An antibody Fv against gastropod cystatin B

We started with an antibody Fv that sat across the N-terminal tail and one strand surface of its target, cystatin B from a gastropod. All the structures and binding effects I describe came from a prediction model, and none was measured in a laboratory.

The target sequence: MCGGATEVKSATEEVQKLCNEVREALQTQAGRTFGAYKAISFRSQVVAGTNYFVKVQVDENDEHFHLRIFAPLPYTNSPPSLAGYQTGHTAASDLDYFDAK

The starting design: VH: EVQLVQSGAEVKKPGESLKISCKGSGYTFEKAYVGWVRQMPGKGLEWMGMIDFKFGNIYYSEKFKVQVTISADKSISTAYLQWSSLKASDTAMYYCARDQWTEDTYEDYWGQGTLVTVSS VL: DIVMTQTPLSLSVTPGQPASISCRSSQSLVNIAGETFLHWYLQKPGQSPQLLIYEVSNRYSGVPDRFSGSGSGTDFTLKISRVEAEDVGVYYCMQMHQLPATFGQGTKVEIK

Binder residues are labelled heavy or light and numbered sequentially along each chain, not by an antibody scheme. Residues with neither label belong to the target.

The target's tail reached in between the two chains, with M1 among framework residues such as heavy W110 and light Y41. Heavy Y33 lay over G3 and G4, while heavy F55 met Y97 and D99. On the other side, CDR-L1 covered F42, S44 and Y52, light E35 and light E55 formed salt bridges with K9, and CDR-L3 rested on V46, V47 and L73. Each variant was made from, and compared with, the best design so far, which I call the working design.

The first substitution, heavy Y33->H, was predicted to be about neutral for binding. In CDR-H1, the tyrosine had covered target G3 and G4 and both touched and hydrogen-bonded to Q45. Histidine stayed on the glycines but let go of Q45. Glycines leave their backbone open to a flat ring, so that cover may have mattered more than the hydrogen bond. The starting design remained the working design.

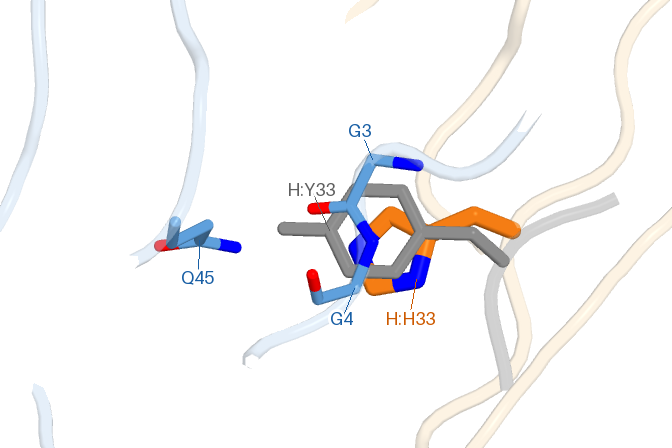
Heavy Y33->H beside target G3, G4 and Q45, with the old side chain gray, the new one orange and target residues blue. These views use one predicted model apiece and draw its polar contacts as dashes; the text counts only contacts that most of the models share.

Once light L99->I was introduced, the modelled binder was neither noticeably tighter nor weaker. Leucine at this CDR-L3 position had leaned on target V46 and V47, whereas isoleucine reached only V47. This hydrophobic patch apparently tolerated a change in branching, and the leucine stayed.

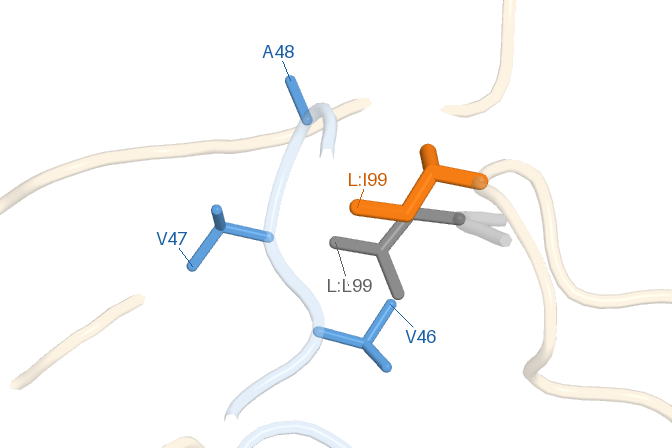
Light L99->I with target V46, V47 and A48.

Light F37->S seemed to leave predicted affinity intact. The phenylalanine in CDR-L1 had rested against target T6 and V46, and serine made no lasting contact. Elsewhere, the backbone of light I32 gained a hydrogen bond to Y52, and heavy W47 came away from M1. Perhaps the new bond offset the losses, or perhaps the ring had contributed little. The substitution was not carried forward.

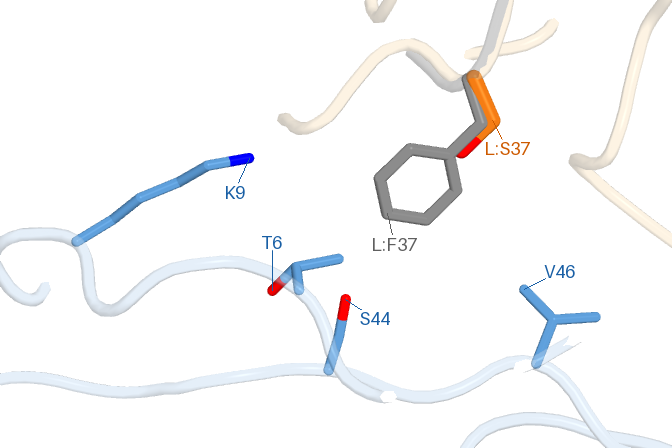
Light F37->S with target T6, K9, S44 and V46.

Against the working design, heavy Y59->A/light F37->Y was predicted to give a far poorer binder. Alanine in CDR-H2 lost the contact that heavy Y59 had made with target V47. The new light Y37 still lay on T6 and V46 and added a hydrogen bond to S44. The backbone of light I32 also bonded to Y52, and light E55 no longer sat near the like charge of E7. Those light-chain changes looked harmless, so I suspect the uncovering of V47, although neither substitution was tested alone. Both were dropped.

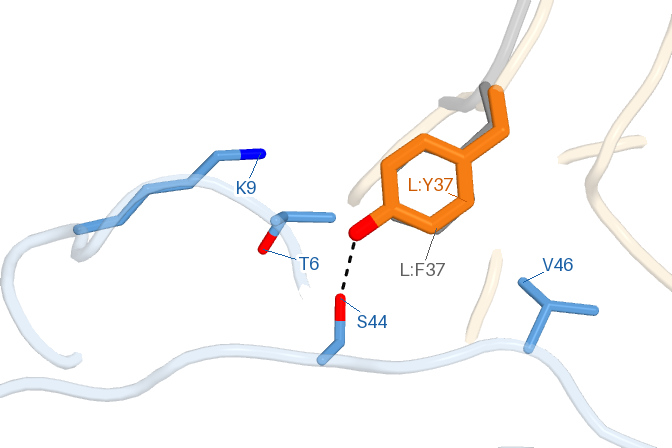
Light F37->Y with target T6, K9, S44 and V46.

Here's what light E35->S did: it sharply lowered predicted affinity. This CDR-L1 glutamate had lain against target K9 and F42, forming a salt bridge with the lysine and a hydrogen bond with S44. With serine, the Fv could not be placed on the target with confidence. A short, neutral side chain presumably lacked both the reach and the charge for this site. The glutamate was retained.

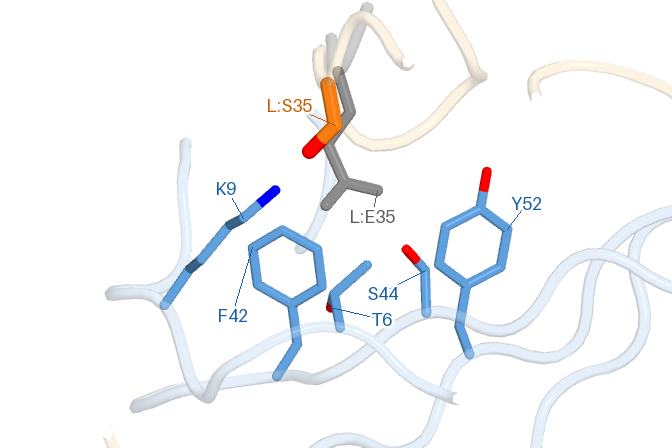
Light E35->S, laid onto the earlier design's pose, with target K9, F42 and S44.

When heavy D108->W/light I32->L went into the binder, computed affinity rose. The aspartate in CDR-H3 had only grazed target M1, and tryptophan settled against it. In CDR-L1, leucine preserved isoleucine's contact with L18, and its backbone hydrogen-bonded to Y52. Light N31 traded its own hydrogen bond to Y52 for packing, heavy Y33 reached C2, and light M96 reached M1. A better enclosed tail and a reseated light loop were both plausible causes, and the pairing left the credit undivided. This variant became the working design.

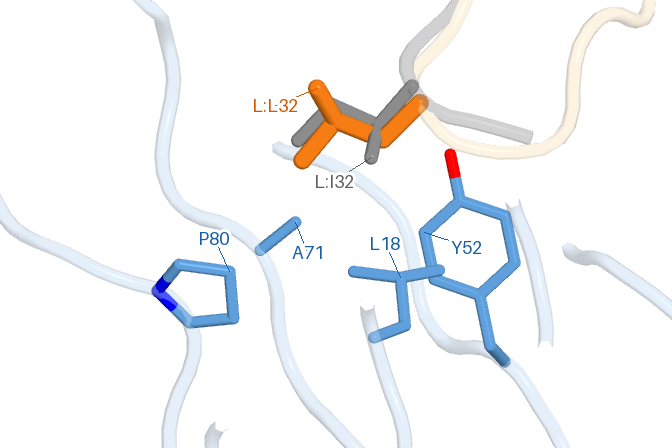
Light I32->L with target L18, Y52, A71 and P80.

Light A33->V was roughly neutral for modelled binding. The alanine had tucked against target F42 and Y52. Valine held on to both and extended to E14 and V15 on the helix, but its neighbours gave ground: light N31 came off Y52, and light L32 lost L18 as well as its backbone bond to Y52. The added bulk probably shifted the loop enough to cancel the gain. Alanine stayed.

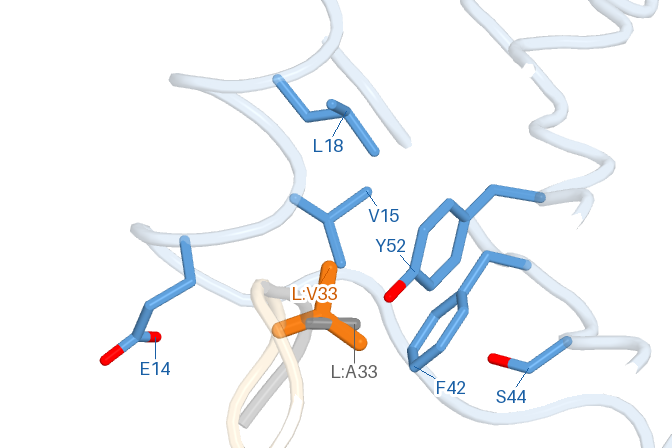
Light A33->V with target E14, V15, L18, F42 and Y52.

Once heavy W108->E was introduced, the Fv became a tighter binder in the prediction. Like tryptophan, glutamate lay against target M1, but it also hydrogen-bonded to that residue's backbone. Further off, heavy D52 gained a hydrogen bond to Y97 and heavy F55 met F98, while heavy Y33 lost C2. An acid suits the amino end of a chain, yet the original aspartate had hardly reached it, so glutamate's extra length likely mattered. The working design now carried heavy E108 and light L32.

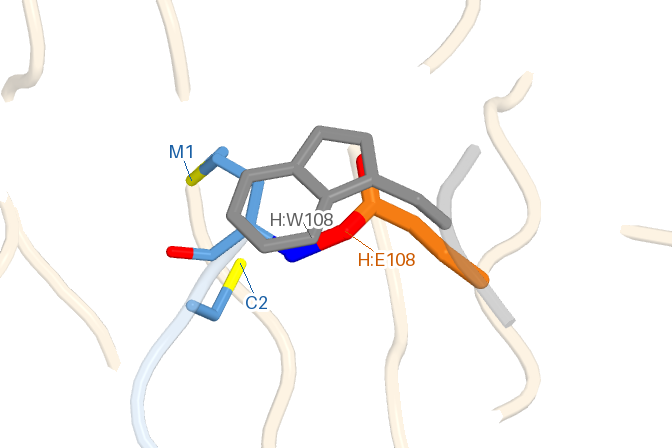
Heavy W108->E with target M1 and C2.

Light N31->T seemed to diminish computed affinity greatly. Asparagine had sat against target Y52, which threonine scarcely touched. The backbone bond from light L32 to Y52 disappeared too, along with the contacts of heavy D52 with Y97 and heavy F55 with F98. Threonine branches right beside the backbone and may have distorted this part of CDR-L1. It was set aside.

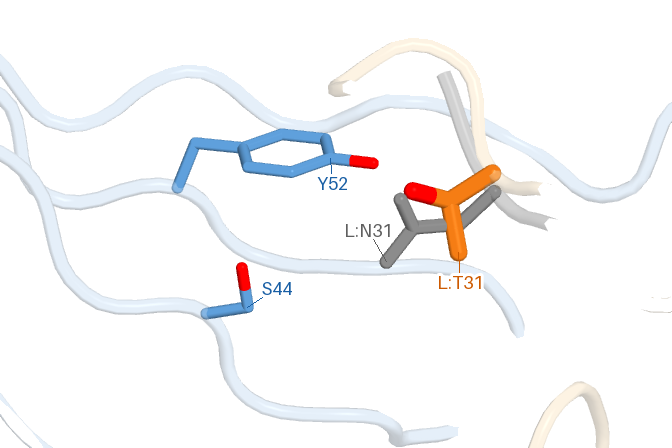
Light N31->T with target S44 and Y52.

Compared with the working design, heavy Y59->V/light E55->M was predicted to bind much more poorly. Valine failed to hold the tyrosine's contact with target V47. In CDR-L2, methionine removed a negative charge near E7 and lay along K9, but gave up the salt bridge. Heavy D52 and heavy K54 also lost Y97, and heavy F55 lost F98. Shortening heavy Y59 had again accompanied a large loss, though the missing salt bridge could equally have been responsible. Neither substitution was kept.

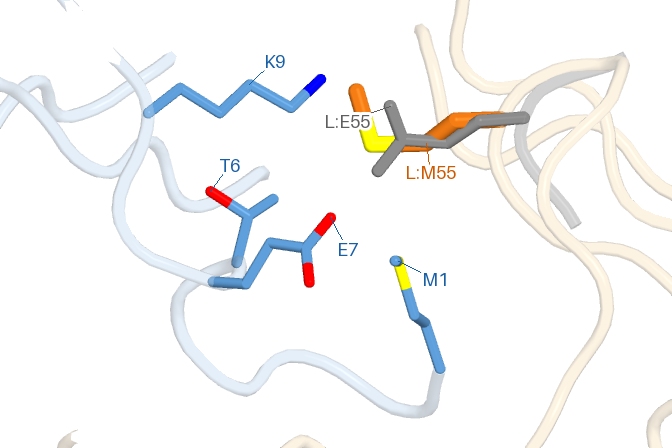
Light E55->M with target M1, T6, E7 and K9.

Here's what the model made of light E35->T: affinity fell a long way. Threonine only brushed target K9 and F42, without glutamate's salt bridge or its hydrogen bond to S44. Light E55 was no longer close to E7, but any relief from repulsion evidently fell short. As with serine, a small hydroxyl side chain appeared unable to replace the carboxylate, and the working design stood.

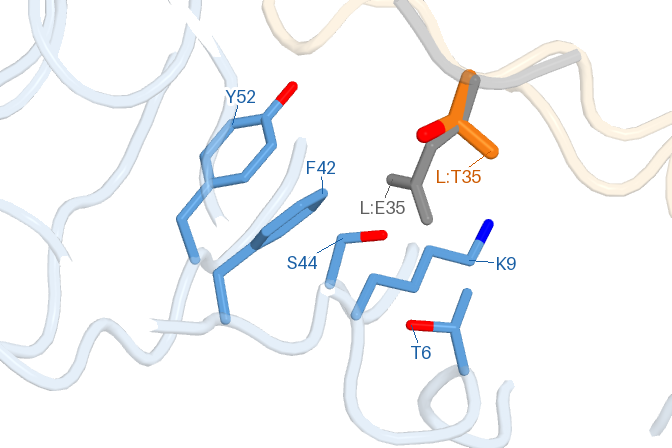
Light E35->T with target K9, F42 and S44.

When heavy Y33->W/heavy F55->Y was put in, predicted affinity held about steady. Tryptophan covered target G3 and G4 but lacked the contacts with Q45 and Y97 that heavy Y33 made in the working design. Heavy Y55 kept Y97 and D99 and lost F98, while heavy D52 and heavy K54 parted from Y97. The contacts did not explain why these losses cost so little, though a ring still lay over the glycines. The pair was not adopted.

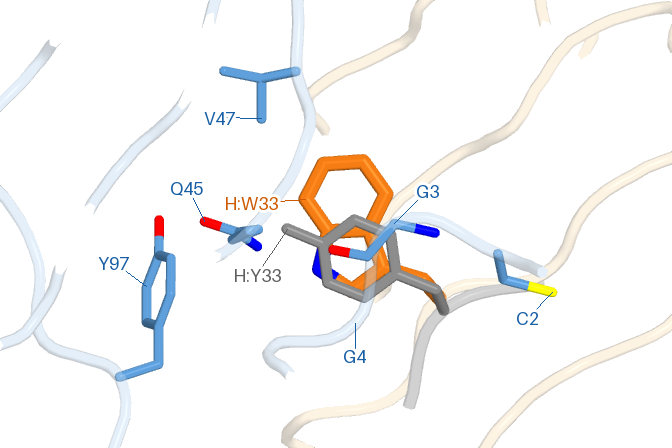
Heavy Y33->W with target G3, G4, Q45 and Y97.

Light A33->D was strongly unfavorable for predicted binding. Where alanine had nestled against target F42 and Y52, aspartate yielded no reliable model of the complex. Since valine had been tolerated, size alone was an unlikely cause. More probably, a negative charge was costly to bury against aromatic rings, with the acidic E14 nearby. Alanine was kept.

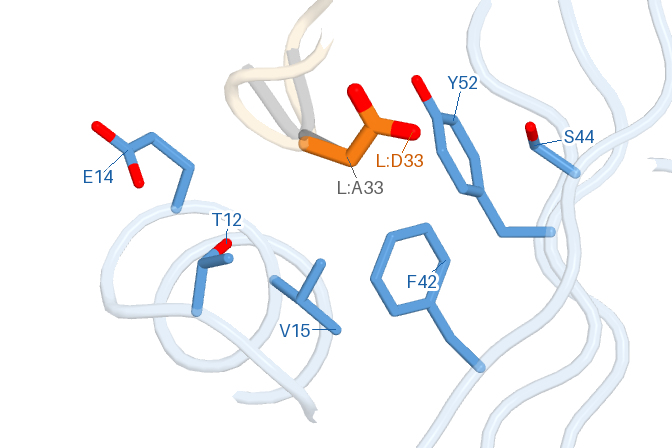
Light A33->D with target E14, V15, F42 and Y52.

Once heavy Y33->Q/light A33->R was introduced, the binder was expected to be far weaker. No trustworthy pose emerged, so there were no new contacts to read. Glutamine removed the ring over target G3 and G4, and arginine put a long, charged side chain where alanine had fitted against F42 and Y52. Either could have done the damage, and both were discarded.

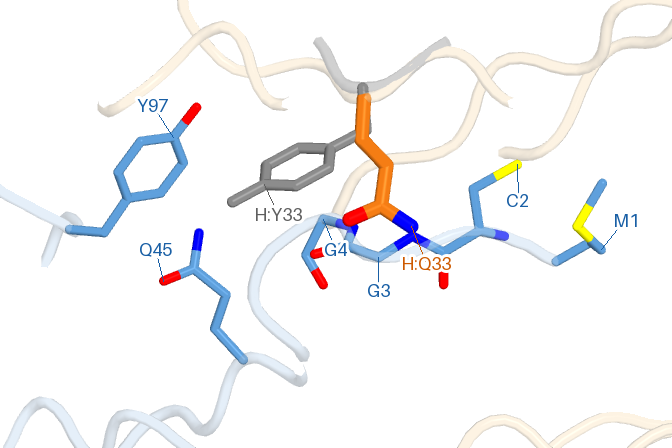
Heavy Y33->Q, laid onto the earlier design's pose, with target G3, G4, Q45 and Y97.

Light E35->Y appeared to cut modelled affinity severely. Glutamate's hold on target K9, F42 and S44 gave way to a complex with no dependable arrangement. Tyrosine had ample length, yet it fared badly just as serine and threonine had, which pointed to the missing negative charge as the common cause. The working design was unchanged.

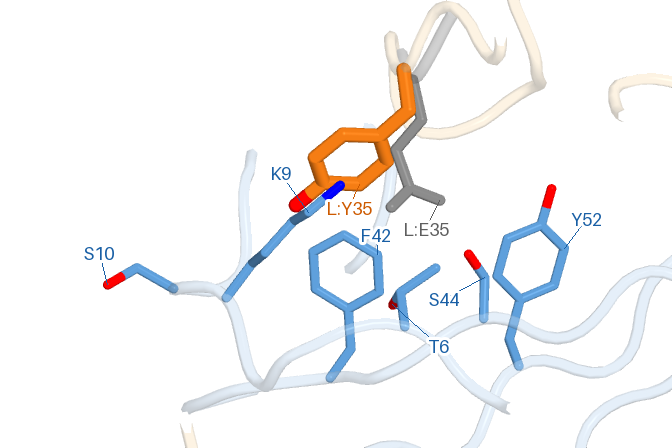
Light E35->Y, laid onto the earlier design's pose, with target K9, F42, S44 and Y52.

Against the working design, light M96->Y was predicted to leave binding much the same. The methionine in CDR-L3 had touched target C2 and G3. Tyrosine did likewise, while also reaching V46 and hydrogen-bonding to the backbone of G3. These additions brought no clear benefit, for reasons the contacts did not reveal, and methionine remained.

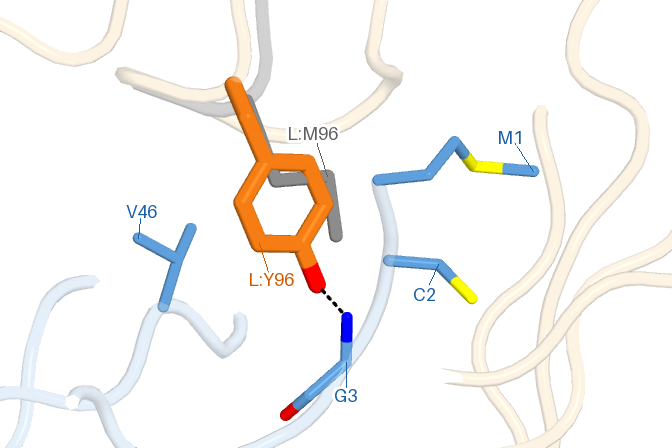
Light M96->Y with target M1, C2, G3 and V46.

When light Q98->Y went in, predicted affinity for the target rose. Glutamine in CDR-L3 had met only target L73, whereas tyrosine spread across L73 and P74. Aromatic rings fit well against leucine and proline, and that broader nonpolar contact probably outweighed the loss of the hydrogen bond from heavy D52 to Y97. The substitution was carried forward.

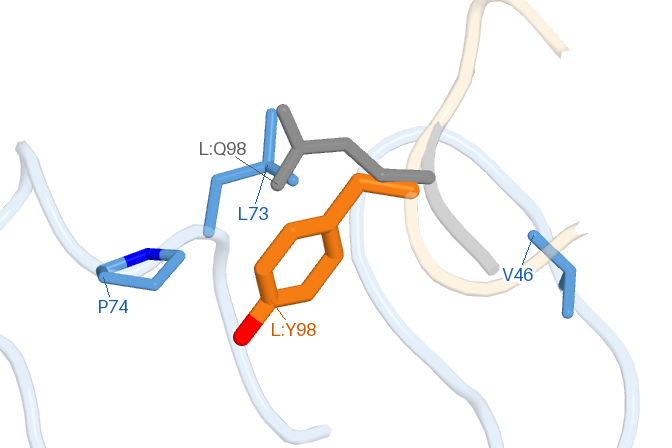
Light Q98->Y with target V46, L73 and P74.

That variant was the best of the series. It differed from the start by heavy D108->E/light I32->L/light Q98->Y and was predicted to bind far better, with a confidently modelled interface.

The final design: VH: EVQLVQSGAEVKKPGESLKISCKGSGYTFEKAYVGWVRQMPGKGLEWMGMIDFKFGNIYYSEKFKVQVTISADKSISTAYLQWSSLKASDTAMYYCARDQWTEDTYEEYWGQGTLVTVSS VL: DIVMTQTPLSLSVTPGQPASISCRSSQSLVNLAGETFLHWYLQKPGQSPQLLIYEVSNRYSGVPDRFSGSGSGTDFTLKISRVEAEDVGVYYCMQMHYLPATFGQGTKVEIK

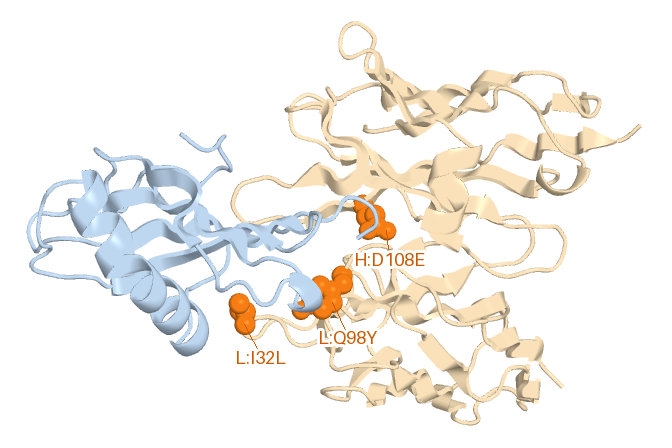
The whole final complex, with the target pale blue, the binder pale orange and the side chains that differ from the start as orange spheres.

So what did this target want from a binder? Most clearly, the predictions favored a close-fitting CDR-L1. That meant glutamate at light 35 to pair with target K9 and bond to S44, asparagine at light 31 against Y52, and a small nonpolar residue at light 33 against F42 and Y52. Leucine at light 32 suited that arrangement, though its own contribution was never isolated.

At the target's tail, the predictions favored glutamate at heavy 108, long enough to bond to the backbone of M1, and accepted each of the rings tried at heavy 33 over the glycines. At L73 and P74, they preferred an aromatic face from light 98. There was more latitude at light 37, light 96 and light 99, where adding or removing contacts by single substitutions made little difference.

The choices to avoid, by these predictions, were a neutral residue at light 35, a charge at light 33 and threonine at light 31. Shrinking heavy Y59 away from V47 and removing the salt bridge between light E55 and K9 also looked risky, although that evidence came only from paired substitutions.